# Shaping a minibinder against a bacterial DUF1653 protein

The binder covers a mixed surface on its target, a bacterial DUF1653 domain-containing protein: the N-terminal loop, neighbouring strands, a short helix and nearby loops. It is a 92-residue minibinder that meets this surface mainly with its first and third helices. All structures and effects on binding here are computed by a predictive model, not measured.

Target sequence: MENRIFHPGDIVRHFKRERLTEGEKRTNRYLYQIVGPAVHSETREPLMVYQALYGDFGLYVRPYAMFCSEVDHKKYPDVKQKYRFEKV

Starting binder: SVRLTRKQERQLFQSVTKLVIKAEQGKLDEALNPVERILKGISLEQALVFVEALIQTLEMLSFAFSPRDYKHLMRRLKQMRREVKRRLAAAQ

A model of the two together, with the target as the first chain:
């Protein structure tokens, strides 16, 4: 469970990184740095804020529970990674 | 190490969400009471992992609660953790 608690500064990989070619894996594609938890100011839903370490280095947000959820292996049967985001 | 089941992980994250939302509604105990029930329904080892993860997560979300609600929240969760630890010690 401790690997499932994300702290600011942690580096995580999205499960789609597993599907990259050898050349693409030498880049930071699908790596992110955790900014930290947030709360939607109107709905109060907890969110996770993270920053892409590739491309335009954009900030992204996702519902906290969804960020922590498992890969839908019915939709992605070839993926071995258990969780959508895992610490590197 | 002790791991939570897939269902227990979902319950953990759902509990985080409900605690934040219910506190805003002035109904924090409505989200705390189900946590206590979840902890009583799983193994003591898993209950310790669950409540510790919940405490750590909510410490990072302290800004989401009024100071009064946060104090009550943490008091209740730490009481639950103490009880789980007491029962673990008694079972060994």
């Amino acid at each position: 469970m401790e690997n499932r608690i994300f702290h600011p500064g942690d580096i995580v990989r999205h499960f789609k990184r597993e599907r990259l070619t050898e050349g693409e894996k030498r880049t930071n594609r699908y790596l992110y740095q955790i900014v930290g938890p947030a709360v939607h100011s109107e709905t109060r839903e907890p969110l996770m804020v993270y920053q892409a370490l590739y491309g335009d280095f954009g900030l992204y947000v996702r519902p906290y529970a969804m960020f922590c959820s498992e890969v839908d292996h019915k939709k992605y049967p070839d993926v071995k990674q258990k969780y959508r985001f895992e610490k590197v | 190490s002790v791991r939570l089941t897939r269902k227990q992980e979902r319950q953990l994250f759902q509990s985080v969400t409900k605690l934040v939302i219910k506190a805003e509604q002035g109904k924090l105990d409505e989200a705390l009471n189900p946590v206590e029930r979840i902890l009583k329904g799983i193994s003591l080892e898993q209950a310790l992992v669950f409540v510790e993860a919940l405490i750590q997560t909510l410490e990072m979300l302290s800004f989401a609660f009024s100071p009064r609600d946060y104090k009550h929240l943490m008091r209740r969760l730490k009481q639950m953790r103490r009880e789980v630890k007491r029962r673990l010690a008694a079972a060994q």

Each variant alters the best design so far and is compared with it. Substitutions are always in the binder, and only improvements carry forward.

## The target's loops and helix

Does E9Q hurt predicted binding?

Result: Yes, it does. Glu9, in binder helix 1, rests against and hydrogen-bonds to target Tyr83, although it lies near the like-charged target Glu70. Glutamine removes that repulsion, yet the binder no longer docks reliably, suggesting that the carboxylate is useful.

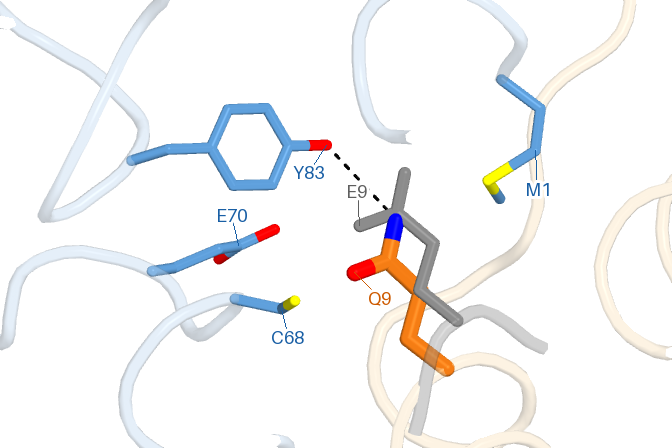
E9Q near target Glu70 and Tyr83, with the old side chain gray, the new one orange and target residues blue. In every panel, a dashed line is a polar contact in that particular model; some don't hold up in repeat predictions, and the text doesn't count them.

What does A53V do to the modelled strength of the complex?

Result: It strengthens it, and Val53 is kept. Both alanine and valine reach from helix 3 to target Met1, but valine's extra methyl groups probably fill the space better. Binder Phe63 also gains contact with target Pro37.

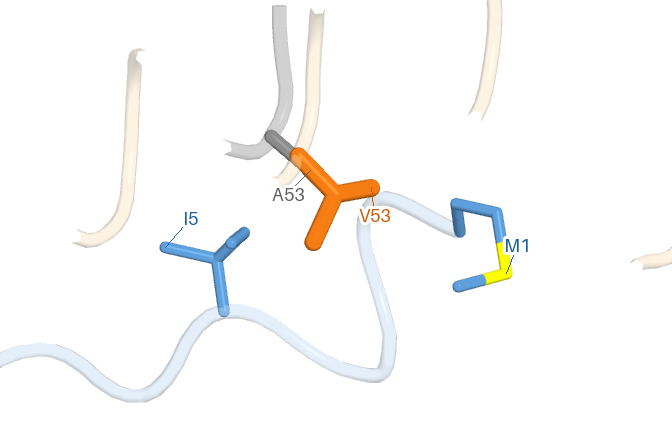
A53V beside target Met1 and Ile5.

Do I21K and T57S together leave predicted affinity intact?

Result: Yes, it is about the same. In helix 1, Lys21 keeps isoleucine's contact with target Arg44 and adds Glu45. In helix 3, Ser57 touches target Tyr64 as threonine does and adds a hydrogen bond, while binder Leu61 reaches target Pro46. These additions bring no net benefit.

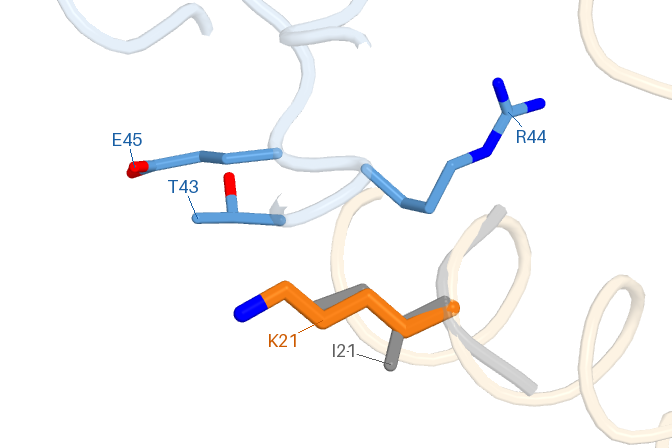
I21K beside target Arg44 and Glu45.

Can you say whether E9M raises computed binding?

Result: It doesn't; it lowers it. Methionine cannot reproduce glutamate's hydrogen bond to target Tyr83, and the binder's placement becomes uncertain. Hydrophobic length seems a poor replacement for the acid.

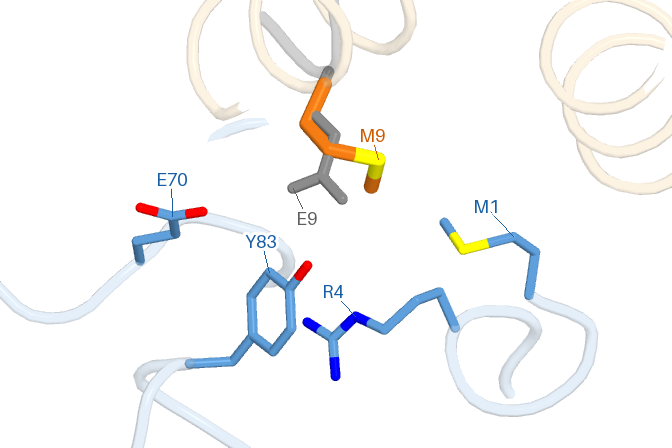
E9M near target Arg4, Glu70 and Tyr83.

In predicted binding, is T57F an improvement or a regression?

Result: A large regression. Binder Thr57 sits against Tyr64 on the target's helix, and with phenylalanine no dependable complex emerges. The rigid ring is probably too bulky for this space.

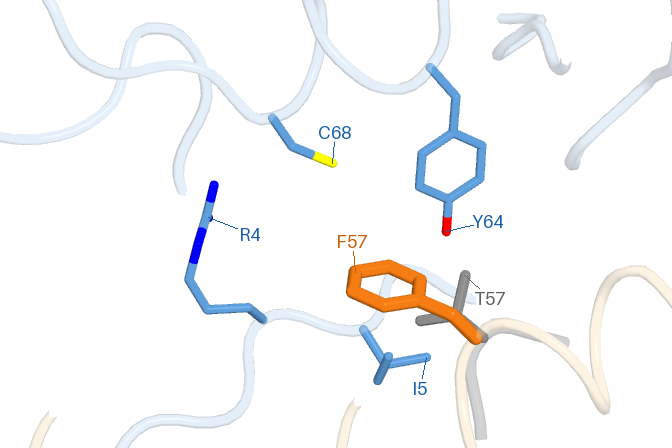
T57F beside target Ile5 and Tyr64.

## The strand face and the neighbouring helix

Do V20M and F63Y hurt modelled binding?

Result: Yes, severely. Val20 in helix 1 fits against target Val39, Arg44 and Pro46, while Phe63 in helix 3 covers target Pro37, Ala38 and Val39. The variant finds no convincing position. Either the longer chain or the added hydroxyl could disturb the packing, and their effects cannot be separated.

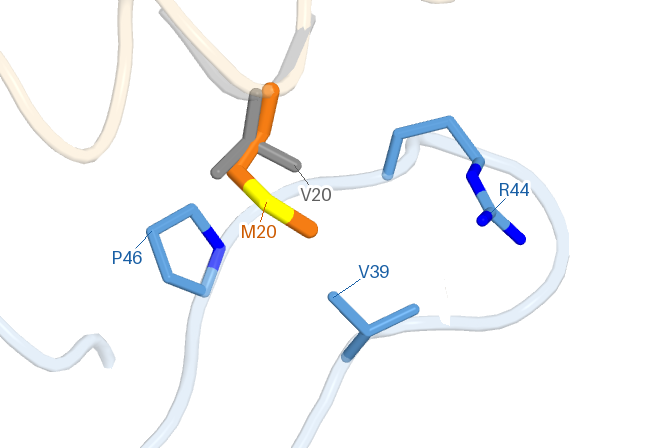
V20M against target Val39, Arg44 and Pro46.

What do F13Y and F63D do to the predicted strength of the complex?

Result: They weaken it greatly, and docking becomes unreliable. Phe13 in helix 1 lies on target Tyr64, Ala65 and Cys68, and tyrosine preserves its ring. Aspartate instead swaps the ring of Phe63 for a charge over a nonpolar strand, making it the likelier cause, though this pair cannot prove that.

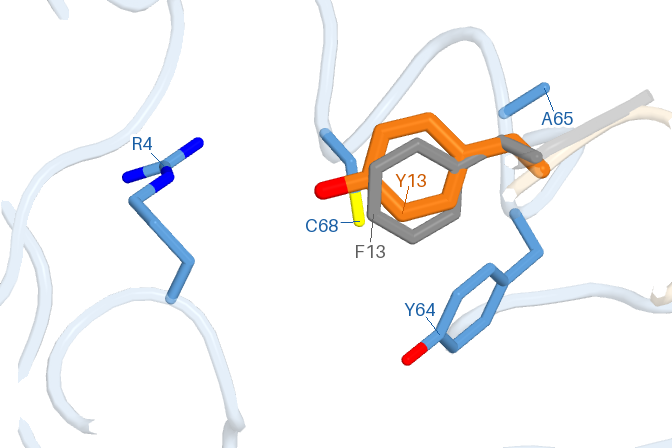
F13Y beside target Tyr64, Ala65 and Cys68.

Does T57S alone leave expected affinity intact?

Result: Yes, it is essentially unchanged, so Thr57 stays. Serine still touches target Tyr64, suggesting that threonine's methyl group adds little. Elsewhere, binder Glu9 gains a salt bridge to target Arg4, and binder Val16 meets target Tyr64.

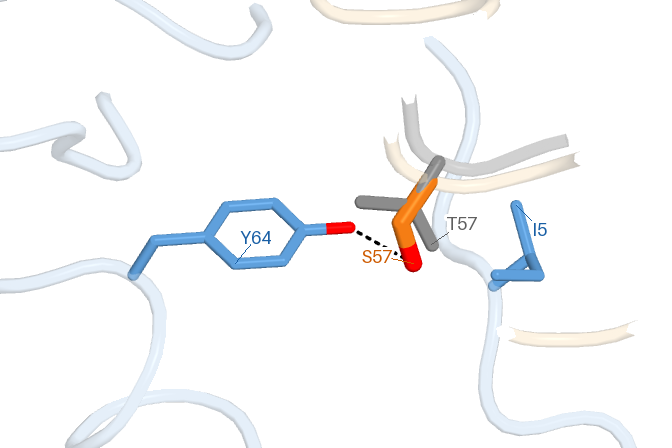
T57S beside target Ile5 and Tyr64.

Does F63R raise predicted binding?

Result: It doesn't; it lowers it sharply. With the binder's ring gone from target Pro37, Ala38 and Val39, no reliable arrangement remains. Those nonpolar side chains presumably offer nothing to repay burying arginine's charge.

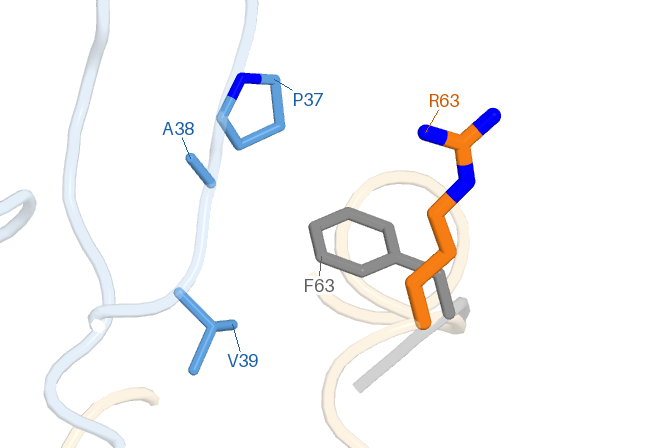
F63R over target Pro37, Ala38 and Val39.

In computed binding, is the variant with R6S and F13Y an improvement or a regression?

Result: An improvement, and both substitutions carry forward. In helix 1, Ser6 replaces arginine's packing and salt bridge to target Glu70 with a hydrogen bond. Tyr13 keeps phenylalanine's contacts with target Tyr64, Ala65 and Cys68. Neither can take the credit alone, but tyrosine's acceptance here further implicates F63D in the earlier pair.

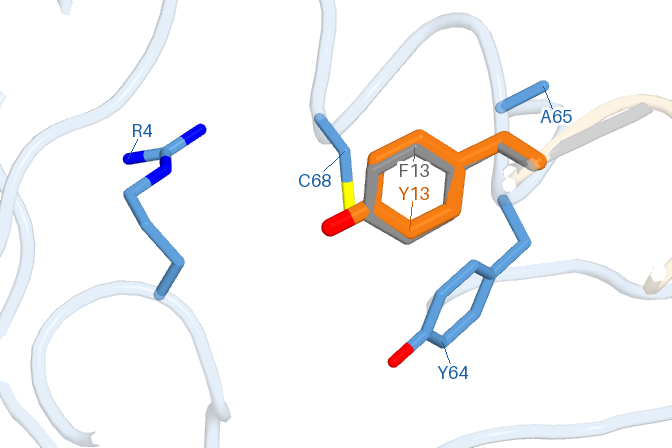
F13Y with target Arg4, Tyr64, Ala65 and Cys68.

Does F63V hurt predicted binding?

Result: Yes, badly. Valine loses the ring's contacts with target Pro37, Ala38 and Val39 and makes no lasting replacement. Being hydrophobic is apparently insufficient here without the reach to cover the strand.

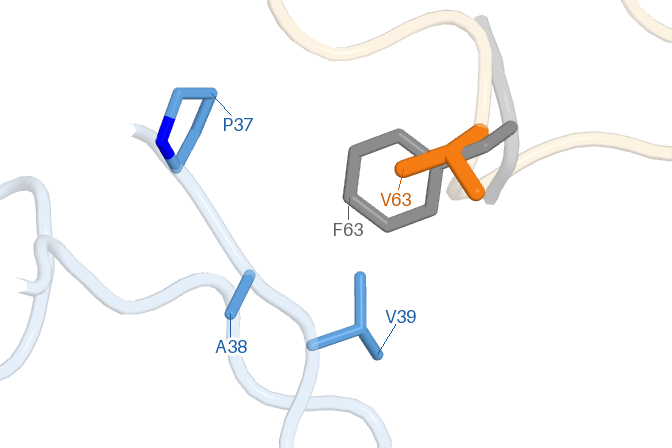
F63V near target Pro37, Ala38 and Val39.

What does A64L do to the modelled strength of the complex?

Result: It weakens it greatly. Binder Ala64, in helix 3, makes a backbone hydrogen bond to target Arg44, whereas the leucine variant has no trustworthy placement. Such a bond requires close approach, which a larger side chain may obstruct.

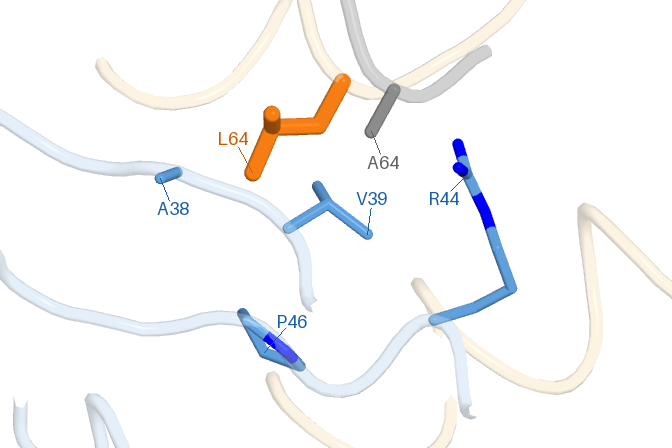
A64L near target Val39, Arg44 and Pro46.

Does L61F leave predicted affinity intact?

Result: No, it actually increases it, and Phe61 is kept. Leu61 in helix 3 touches target Pro37, while phenylalanine also reaches Val39, Pro46 and Tyr64. Bridging the target's strands and helix plausibly explains the gain. Binder Met60 meanwhile trades target His7 for Tyr64.

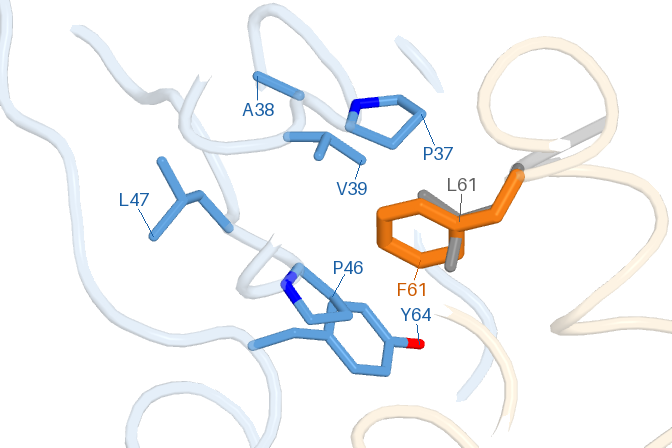
L61F among target Pro37, Val39, Pro46 and Tyr64.

## The target's N-terminus and the centre of the interface

Would you expect T57I to raise computed binding?

Result: It does, and Ile57 joins the best design so far. Isoleucine retains threonine's contact with target Tyr64 and adds Ile5. A moderately larger aliphatic group seems to fill a gap that serine and threonine leave open, without the bulk of phenylalanine.

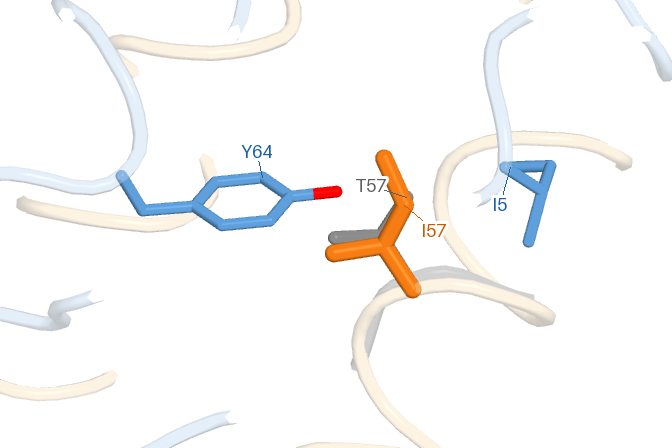
T57I beside target Ile5 and Tyr64.

In predicted binding, is E9H an improvement or a regression?

Result: A large regression. Like glutamate, histidine touches target Met1 and hydrogen-bonds to Tyr83, but it loses the packing against that tyrosine. Together with the glutamine and methionine variants, this suggests that glutamate's charge and shape matter beyond one hydrogen bond.

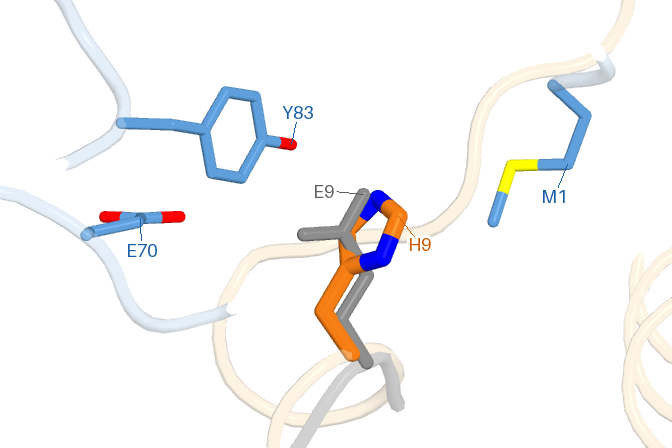
E9H near target Met1, Glu70 and Tyr83.

Does L4E hurt modelled binding?

Result: Yes, severely. Leu4, in the binder's opening loop, leans on target Met1, while glutamate makes no persistent contact, probably because its charge prefers water. New contacts from binder Ile21 to target Glu45 and binder Met60 to target Pro37 do not compensate.

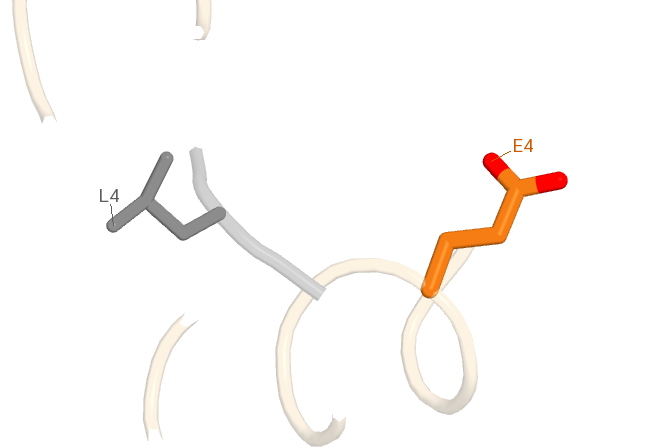
L4E with the old binder laid onto the new pose, and no target residue close enough to draw.

What does Q56E do to the predicted strength of the complex?

Result: Nothing notable, so Gln56 stays. This helix 3 glutamine only grazes target Ile5, and glutamate rests against it more fully. A charged group likely gains little from that nonpolar neighbour.

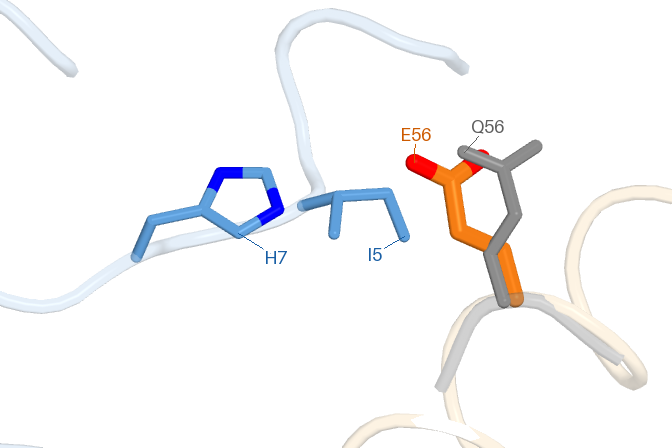
Q56E near target Ile5 and His7.

Does F61N leave computed affinity intact?

Result: No, it drops steeply. Asparagine keeps target Pro37 but loses Val39, Pro46 and Tyr64, and binder Met60 returns from target Tyr64 to His7. A small polar amide appears unable to fill this hydrophobic junction.

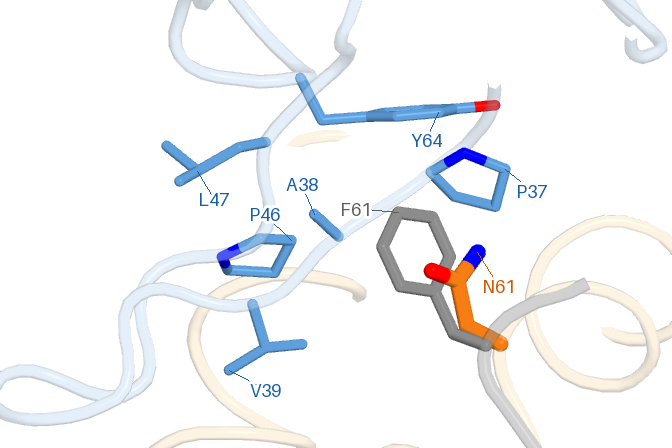
F61N among target Pro37, Val39, Pro46 and Tyr64.

Can you say whether L12I raises predicted binding?

Result: It doesn't; binding is flat, and Leu12 stays. Both isomers merely brush target Met1 from helix 1, so moving the branch probably changes little at the interface.

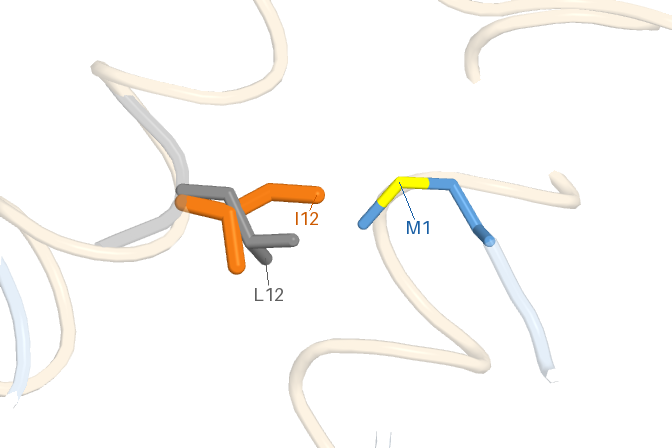
L12I near target Met1.

## The interface as a whole

The best design overall carries R6S, F13Y, A53V, T57I and L61F. It is predicted to bind far better than the start, with a confidently modelled interface.

Final binder: SVRLTSKQERQLYQSVTKLVIKAEQGKLDEALNPVERILKGISLEQALVFVEVLIQILEMFSFAFSPRDYKHLMRRLKQMRREVKRRLAAAQ

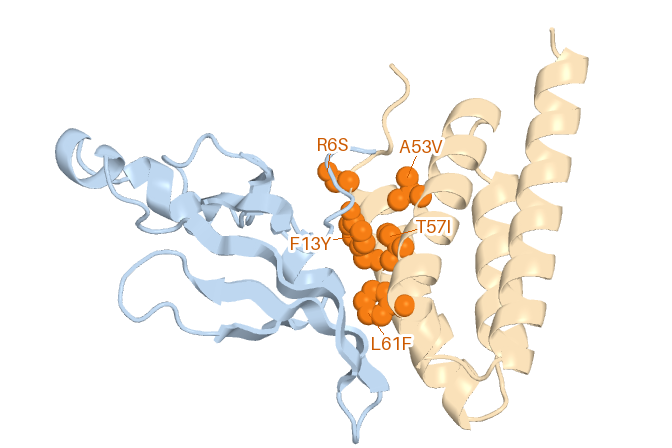
The final complex, with the target pale blue, the binder pale orange and side chains that differ from the start as orange spheres.

The predictions favor a closely fitted hydrophobic centre. Binder Phe63 covers the target strand from Pro37 to Val39, Phe61 spans the strands and helix, and Ile57 and Met60 link target Ile5 and Tyr64. Nonpolar Leu4 and Val53 on the binder hold target Met1. An aromatic residue at binder position 13 lies on the target's helix, with Tyr13 favored in combination with Ser6.

Around this centre, the predictions favor keeping binder Glu9 beside target Tyr83 and a small Ala64 beside target Arg44, which also forms a salt bridge with the untested binder Glu24. They argue against charge at binder positions 4 and 63, small side chains at 61 and 63, an aromatic ring at 57, bulk at 64, and the pairing of V20M with F63Y.